The target is a DUF2283 domain-containing protein from Anoxybacillus.

Target sequence: MKEPVKIHYDEECDVLYISFGEPRPSYAEDFEDGVYIRYDMETDALTGVTILDFSKRKNELKNMPWPFTFPTESVNEVVH

Starting antibody Fv, with VH and VL each numbered sequentially: VH: QVQLLESGAELARPGASVKLSCKASGYDFAYYGIQWVRQRPGQGLEWIGAIYPILGLTRYSQKFKGKATLTADTSSSTASMQLSSLASEDSAVYYCARGPQRTIYWGQGTSVTVSS VL: DIQMTQSPSSLSASLGGKVTITCKANQDISNKLAWYQHKPGKGPRLLIYYASNLKSGISSRFSGSGSGRDYSFSISNLEPEDAATYYCLQNYKWPRTFGGGTKLEIK

A model of the two together, with the target as the first chain:
């Protein structure tokens, strides 16, 4: 089974952080406006996604085939 | 050992569709992006698009929007590209490759020939 | 899309010599540039990433440099196996884009 997917929502900044597995040194690349993919600095494996302005785009995002349930109210942690 | 094994050569008529596959082994397929590149005879390399399997996210070059459709099946560790409405200019060798910045691992290439 | 202008399109050089290939981007790509070797019948081979980092296992005869918009790639002490087509690739923005390629022949 896959490692847990952890989701953290920063309500003050309106940013959603999606993380795969344990935290590790990562770099980010914008995938599209306001959506950033994070990669392991050594291996380029995906370590997470950062979504800016989440409240403005959450309906659009929940229609995608995510491997986890998108929370609709507040998000601190989701485990597979 | 990381390996990307592409499907066999395709012969198609104009207007048809083909689906090319890229089967990965030796790593956790879900956590690495797969990119697609082609080379037409006598031409340079062209970047087609990328897919991130666990996310289902895709990007395409403008030229290939509507032409290529990328999918990934994590249960079989297989990335696929469907090419639609084939024309003679789509005759090329198509490669899959792993990763966004340091694309080290490449498939062997799949030849697609479109002829009337 | 970011355009990559690669020069020259072809060149011929002698064994033991040195060649230099350039790529110019139409905007700053912050060293997000790779160099690939491509031989007929094989997949491309990564040589240099992040403009100047030699990939593990690749000969130190290959080198890369540059910043901003202007990047260079060199092969020293040319060997017969260096005959190939070389490409730069920008990894700064989507979509990724290749340079036009440089076909190197060894005499």
């Amino acid at each position: 089974m896959k490692e847990p997917v952890k989701i953290h929502y920063d309500e003050e900044c309106d940013v959603l952080y999606i993380s795969f597995g344990e935290p590790r040194p990562s770099y980010a690349e914008d995938f599209e406006d306001g959506v950033y993919i994070r990669y392991d600095m050594e291996t380029d494996a995906l370590t997470g996604v950062t979504i800016l302005d989440f409240s403005k785009r959450k309906n659009e995002l929940k229609n995608m085939p995510w491997p986890f349930t998108f929370p609709t109210e507040s998000v601190n942690e989701v485990v597979h | 050992q990381v390996q990307l094994l592409e499907s066999g050569a395709e012969l198609a008529r104009p207007g048809a569709s083909v689906k090319l596959s890229c089967k990965a082994s030796g790593y956790d397929f879900a956590y690495y992006g797969i990119q697609w590149v082609r080379q037409r005879p006598g031409q340079g390399l062209e970047w087609i698009g990328a897919i991130y399997p666990i996310l289902g996210l895709t990007r395409y070059s403008q030229k290939f929007k509507g032409k290529a459709t990328l999918t990934a099946d994590t249960s079989s560790s297989t990335a696929s590209m469907q090419l639609s409405s084939l024309a003679s200019e789509d005759s090329a060798v198509y490669y899959c490759a792993r990763g966004p910045q340091r694309t080290i691992y490449w498939g062997q290439g799949t030849s697609v020939t479109v002829s009337s | 899309d970011i355009q990559m202008t690669q020069s020259p399109s072809s060149l011929s050089a002698s064994l033991g010599g040195k060649v230099t290939i350039t790529c110019k981007a139409n905007q700053d790509i912050s060293n997000k540039l790779a160099w690939y070797q491509h031989k007929p019948g094989k997949g491309p081979r990564l040589l240099i990433y992040y403009a100047s980092n030699l990939k593990s296992g690749i000969s130190s005869r290959f080198s890369g440099s540059g910043s901003g918009r202007d990047y260079s790639f060199s092969i020293s002490n040319l060997e017969p196996e260096d005959a190939a087509t070389y490409y730069c690739l920008q990894n700064y923005k989507w979509p990724r884009t290749f340079g036009g390629g440089t076909k190197l022949e060894i005499k």

All structures and binding outcomes here are computed predictions, not measurements.

VH L57 rests against target F31 and M64, while VH R102 forms a salt bridge with target D44 and hydrogen-bonds to the M41 backbone. What's the predicted binding outcome of VH L57V+R102Y?

Result: A large reduction. The mutant has no reliable placement on the target, so the starting design remains the incumbent. Losing the positive charge beside D44 is a plausible cause, though the shorter valine may contribute.

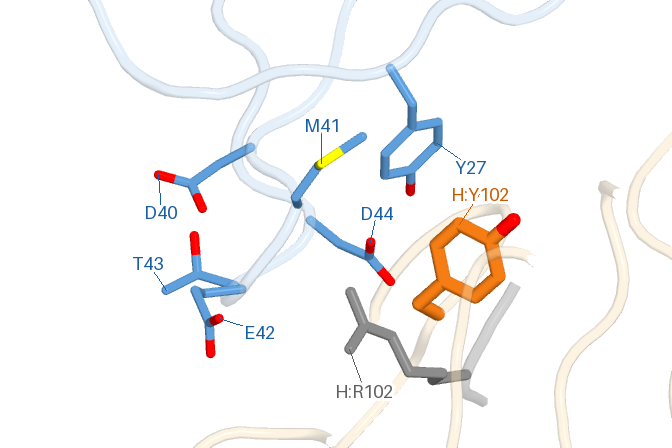
VH R102Y near target M41 and D44, with the old side chain gray, the new one orange and target residues blue. Dashes in these pictures mark polar contacts in a single prediction; the text goes by what most predictions agree on, which may be fewer bonds.

VH R102 pairs with target D44, and VL Y50 only grazes target Y27. Is VH R102S + VL Y50Q expected to keep, gain or lose binding?

Result: Likely to lose binding, so the incumbent stays. Neither new residue holds a contact. Serine is short and uncharged, which probably leaves D44 without its partner.

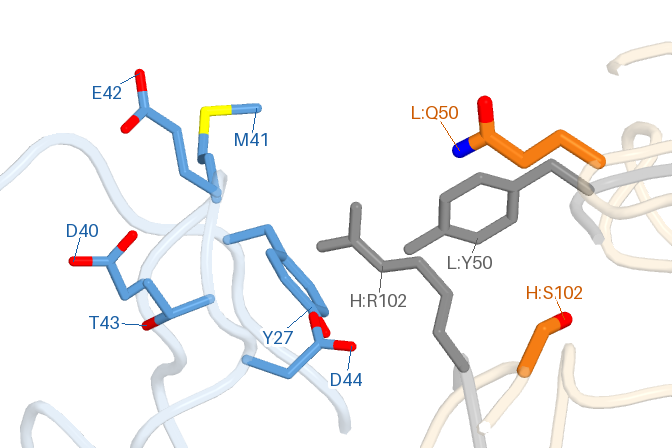
VH R102S + VL Y50Q, with target Y27, M41 and D44.

VH Q101 lies against target Y27, and VH T103 makes no lasting contact. Is complex formation predicted to be favoured or disfavoured by VH Q101E+T103N?

Result: Favoured, and this mutant becomes the incumbent. VH E101 leaves Y27, but VH N103 touches and hydrogen-bonds to D44. VH R102 picks up Y27 and VL Y50 bonds to target E29, while VH Y52 loses target Y39. An added amide donor for D44 may explain the gain, although neither change is tested alone.

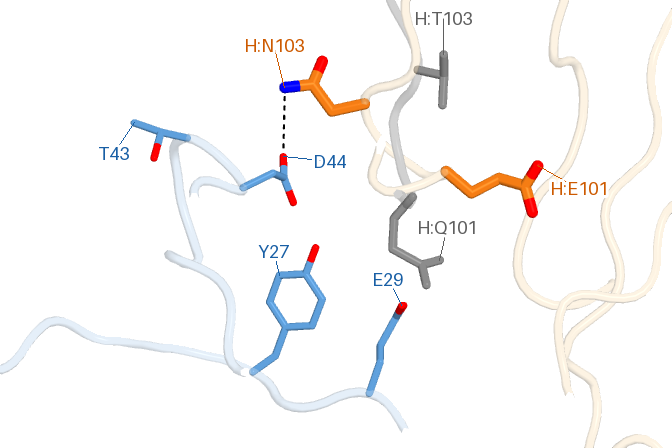
VH Q101E+T103N, with target Y27, E29, T43 and D44.

VH Y31 leans on target F20 and hydrogen-bonds to the E3 and L46 backbones, while VH G56 just brushes target P65. How is binding predicted to respond to VH Y31G+G56E?

Result: A large reduction, and the incumbent holds. VH G31 keeps only the backbone-to-backbone bond with L46, and VH E56 scarcely reaches target T69. Removing the ring beside F20 probably costs hydrophobic contact, though replacing glycine could also strain CDR-H2.

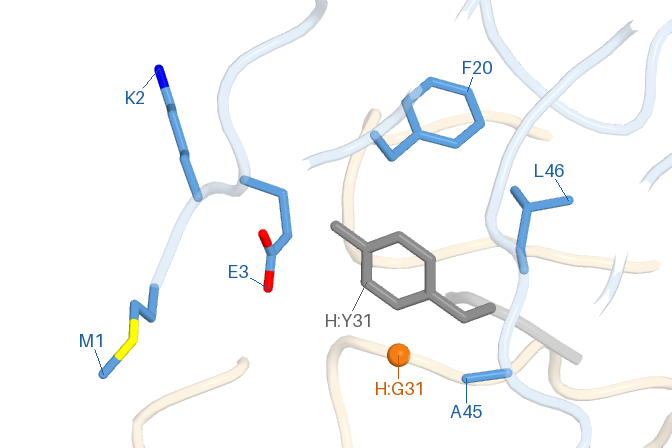
VH Y31G, with target E3, F20 and L46.

VH Y32 covers target D44 and A45 and bonds to the T43 backbone, while VH R102 engages target Y27, M41 and D44. Should VH Y32N+R102I be expected to keep, gain or lose binding?

Result: Likely to lose much of it, so both changes are dropped. No dependable complex emerges. The mutant removes both a ring and a positive charge around D44, and either loss could be responsible.

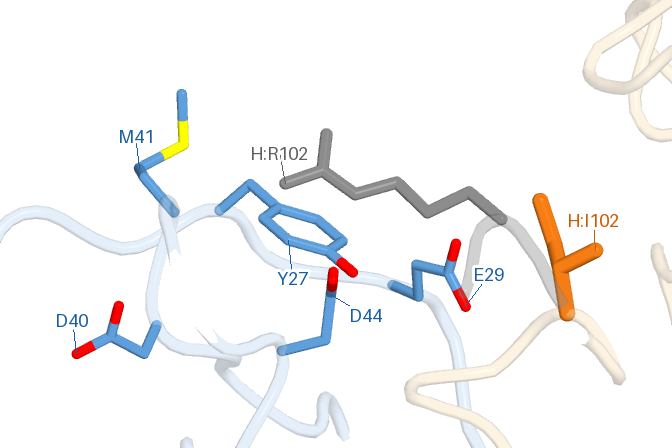
VH R102I overlaid on the incumbent's pose, with target Y27, M41 and D44.

VH Y31 contacts target E3, F20 and L46, and VH L55 nestles among target I37, L46 and V49. Does the prediction favour or disfavour complex formation with VH Y31R+L55E?

Result: Strongly disfavoured, and the incumbent stays. The mutant's position on the target is uncertain. Both changes bring charge to a hydrophobic surface, where shedding water without a countercharge would be costly.

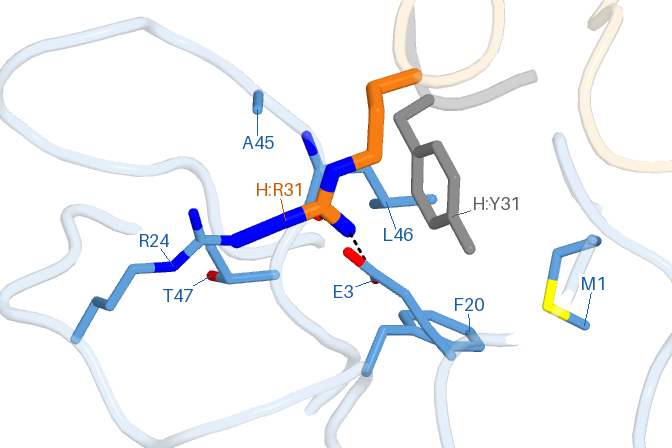
VH Y31R, with target E3, F20 and L46.

VH Y32 sits by target T43, D44 and A45, and VH Y52 lies against target F31 and I37. What's the computed binding outcome of VH Y32N+Y52M?

Result: A large reduction, with no trustworthy binding arrangement, so neither change is kept. Small, polar asparagine and flexible methionine may be poor substitutes for broad, rigid rings, but their effects cannot be separated.

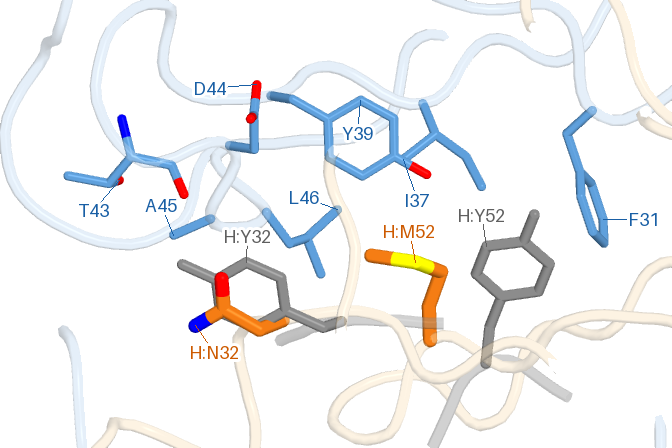
VH Y32N+Y52M, with target F31, I37, D44 and A45.

VH P100 touches target Y39 and D44, while VL Y92 skims target D30. Is VH P100Y + VL Y92H expected to keep, gain or lose binding?

Result: Likely to keep it, which leaves the incumbent in place. VH Y100 reaches Y27, E29 and Y39, and its backbone bonds to D44, while VL H92 holds no contact. The gains may be offset by losses nearby, including the VH R59 salt bridge to target E32 and the VH R102 bond to Y27.

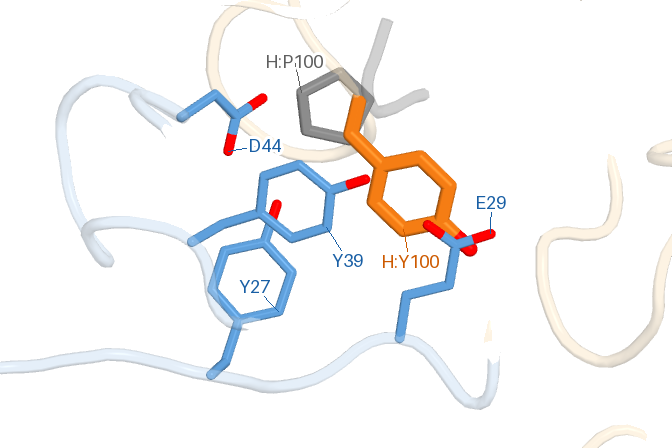
VH P100Y, with target Y27, E29, Y39 and D44.

VH Y31 meets target E3, F20 and L46, whereas VH T58 has no regular partner on the target. Is the modelled complex favoured or disfavoured by VH Y31V+T58I?

Result: Strongly disfavoured, so the incumbent stands. VH V31 keeps the L46 backbone bond and touches target A45, but loses E3 and F20. VH I58 adds no contact. Valine is hydrophobic, yet apparently too short to replace the ring.

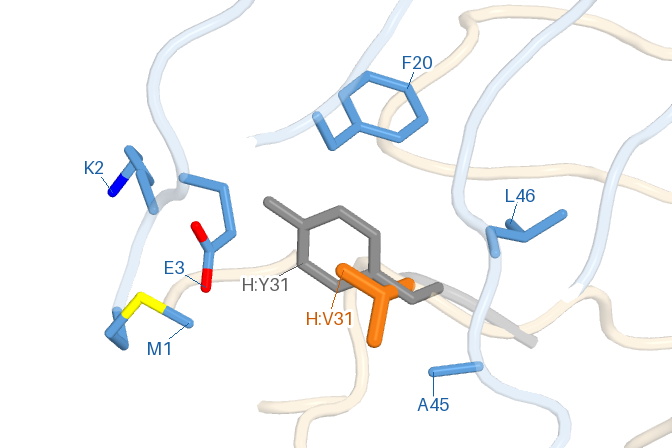
VH Y31V, with target E3, F20, A45 and L46.

VH Y52 presses on target F31 and I37, and VL Y92 lightly touches target D30. What binding outcome is predicted for VH Y52P + VL Y92F?

Result: A large reduction, and the mutant is set aside. VH P52 only grazes target L46, VL F92 still just brushes D30, and VH N103 loses its bond to D44. Proline probably leaves the hydrophobic patch uncovered and may distort CDR-H2.

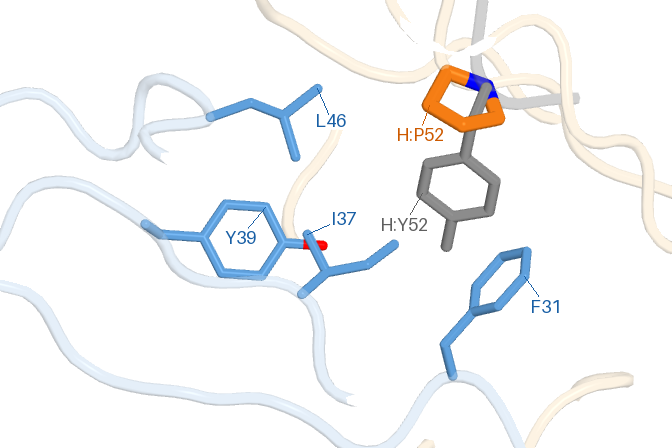
VH Y52P, with target F31, I37, Y39 and L46.

VH R59 lies on target F31 and forms a salt bridge with E32, while VL R96 makes only slight contact with target D30. Would VH R59Y + VL R96I be expected to keep, gain or lose binding?

Result: Likely to lose much of it, so the incumbent remains. VH Y59 retains F31 but not E32, and VL I96 has no stable contact. Removing two positive charges near the target's acidic E29, D30 and E32 may be the problem.

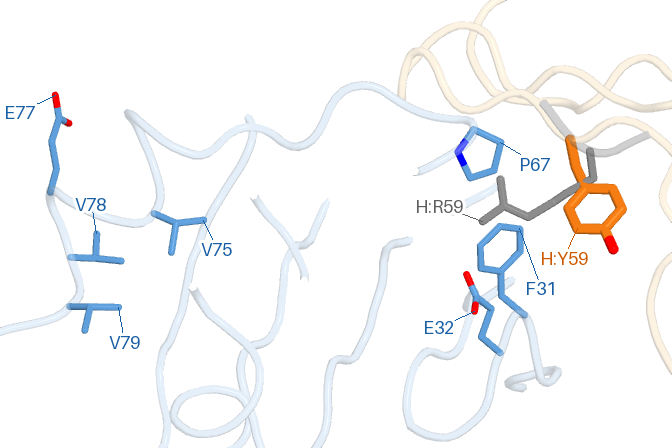
VH R59Y, with target F31 and E32.

VH Y31 contacts target E3, F20 and L46, and VH R59 contacts target F31 and E32. Is complex formation computed to be favoured or disfavoured by VH Y31V+R59Y?

Result: Strongly disfavoured, and neither change is carried forward. VH V31 again trades E3 and F20 for A45, and VH Y59 keeps only F31. The antibody shifts, bringing VH D28 near the like-charged E3. Both changes have already appeared in poor mutants, so either could contribute.

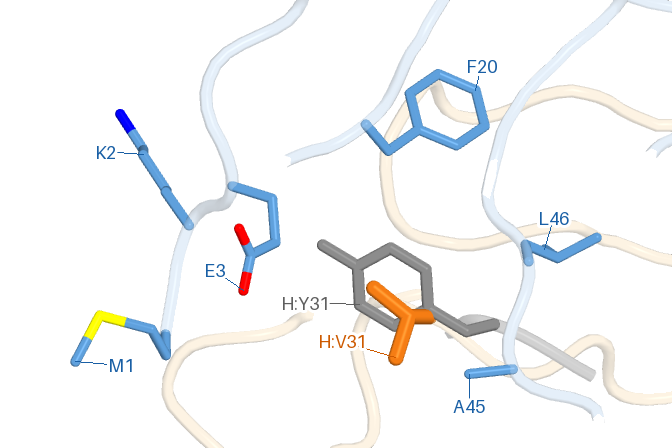
VH Y31V, with target E3, F20, A45 and L46.

With VH Y31 against target F20 and VH R59 paired with target E32, what's the predicted binding outcome of VH Y31F+R59Q?

Result: No meaningful shift, so the incumbent is retained. VH F31 rests on target E3 and F20 and keeps the L46 backbone bond. VH Q59 touches target F31 and hydrogen-bonds to its backbone. This suggests that the ring at VH 31 matters more than its hydroxyl, and that a flexible donor at VH 59 can make up for the salt bridge.

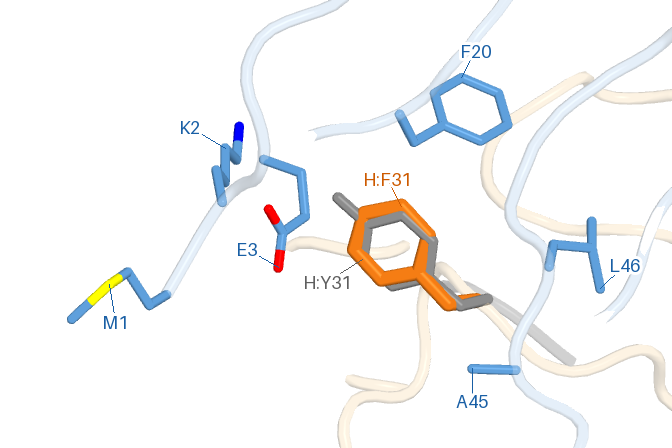
VH Y31F, with target E3, F20 and L46.

VH Y32 covers target D44 and A45 and bonds to the T43 backbone, while VH G33 has no persistent target contact. Is VH Y32F+G33L expected to keep, gain or lose binding?

Result: Likely to gain binding, making this the new incumbent. VH F32 still covers D44 and A45 without the T43 bond, and VH L33 holds no target contact. VH Y52 regains Y39, and VH R59 bonds to the target F31 backbone. Leucine might brace the neighbouring loops, but the contacts do not show which change helps.

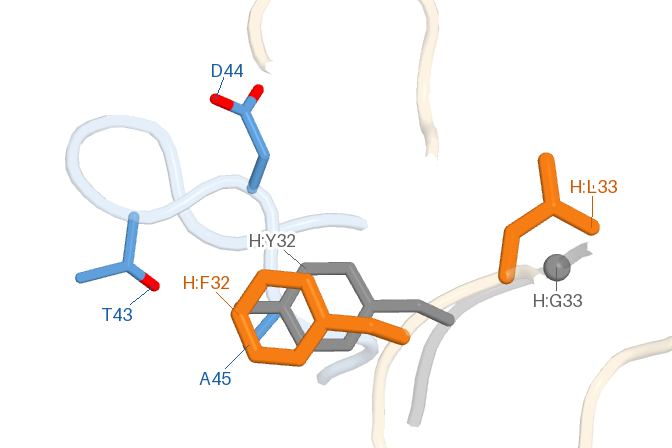
VH Y32F+G33L, with target T43, D44 and A45.

VL Y50 brushes target Y27, and VL R96 now forms a salt bridge with target E29. Is the predicted complex favoured or disfavoured by VL Y50E+R96P?

Result: Strongly disfavoured, and the incumbent holds. Neither new residue stays in contact, and the VH R59 bridge to E32 also disappears. Adding negative charge while removing positive charge probably suits this acidic surface poorly, and proline may disturb CDR-L3.

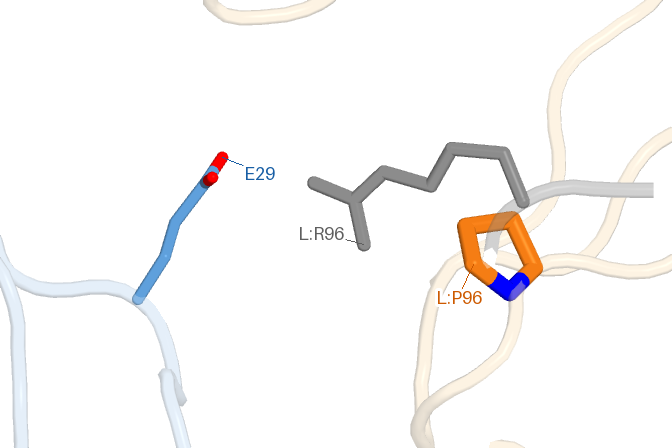
VL R96P, with target E29.

VH R102 engages target Y27, M41 and D44, while VL W94 rests on target F31 and bonds to the D30 backbone. What's the modelled binding outcome of VH R102G + VL W94F?

Result: A reduction, so both changes are dropped. VH G102 makes no lasting contact, and VL F94 keeps F31 but has no ring NH to offer D30. Every mutant lacking VH R102 fares worse, which points to the arginine, although each carries a second change.

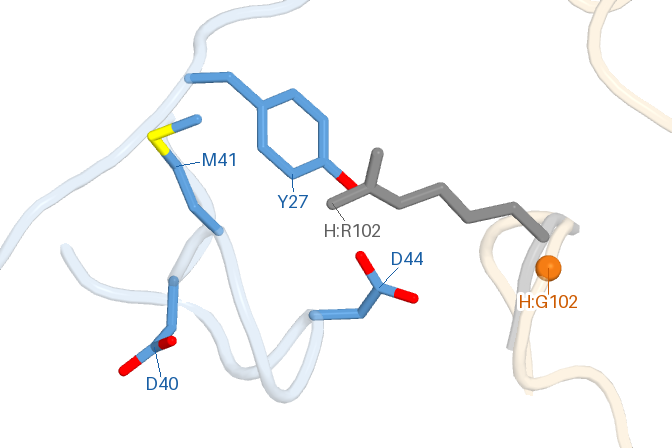
VH R102G, with target Y27, M41 and D44.

VH F32 lies over target D44 and A45, and VH P100 touches target Y39 and D44. Is VH F32Y+P100L expected to keep, gain or lose binding?

Result: Likely to lose binding, and the incumbent stays. VH Y32 touches T43 and A45 but not D44, while VH L100 keeps proline's partners. VH R102 loses Y27, and VH R59 loses E32. The loops may settle differently, but the contacts do not single out either change.

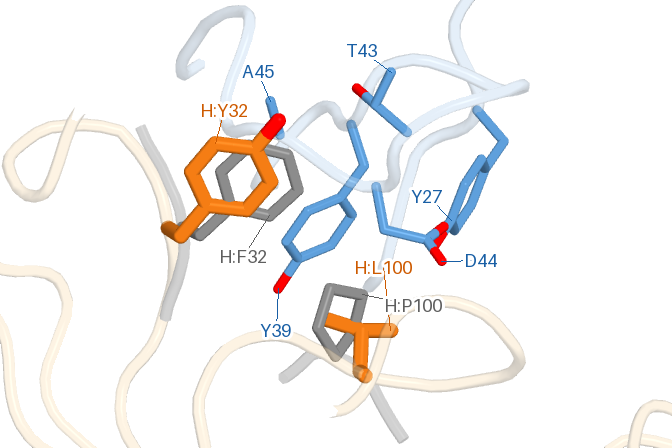
VH F32Y+P100L, with target Y39, T43, D44 and A45.

The best design overall carries VH Y32F+G33L+Q101E+T103N. Its modelled interface is well defined, and it is predicted to bind far better than the start.

Final sequence: VH: QVQLLESGAELARPGASVKLSCKASGYDFAYFLIQWVRQRPGQGLEWIGAIYPILGLTRYSQKFKGKATLTADTSSSTASMQLSSLASEDSAVYYCARGPERNIYWGQGTSVTVSS VL: DIQMTQSPSSLSASLGGKVTITCKANQDISNKLAWYQHKPGKGPRLLIYYASNLKSGISSRFSGSGSGRDYSFSISNLEPEDAATYYCLQNYKWPRTFGGGTKLEIK

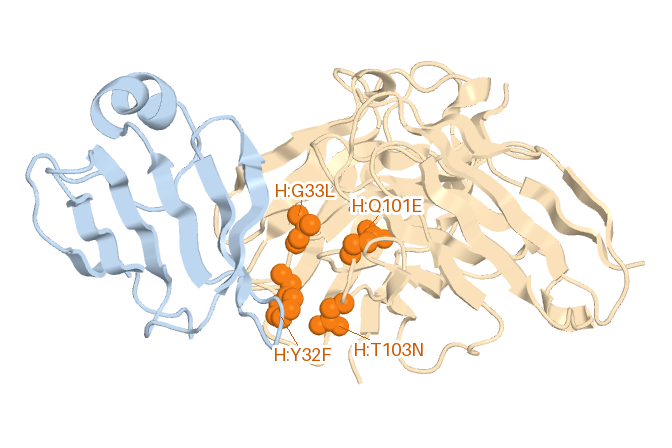
The final complex, with the target pale blue, the binder pale orange and side chains that differ from the start shown as orange spheres.

The predictions favour aromatic and aliphatic side chains over the target's hydrophobic face. That means tyrosine or phenylalanine at VH 31 against target F20, a ring at VH 32 over D44 and A45, and tyrosine at VH 52 against target F31, I37 and Y39. VH L55 and L57 extend this cover to target L46, V49, M64 and W66, and VL W94 adds another ring on F31.

At the acidic edges, the predictions favour positive charges and hydrogen-bond donors: VH R102 and N103 around target D44, VL R96 at E29, and arginine or glutamine at VH 59 near F31 and E32. They argue against giving up the rings at VH 31, 32 and 52, putting charge into the hydrophobic patch, placing tyrosine at VH 59, or removing VH R102 or VL R96. Because every mutant carries two changes, these single-position preferences remain inferences.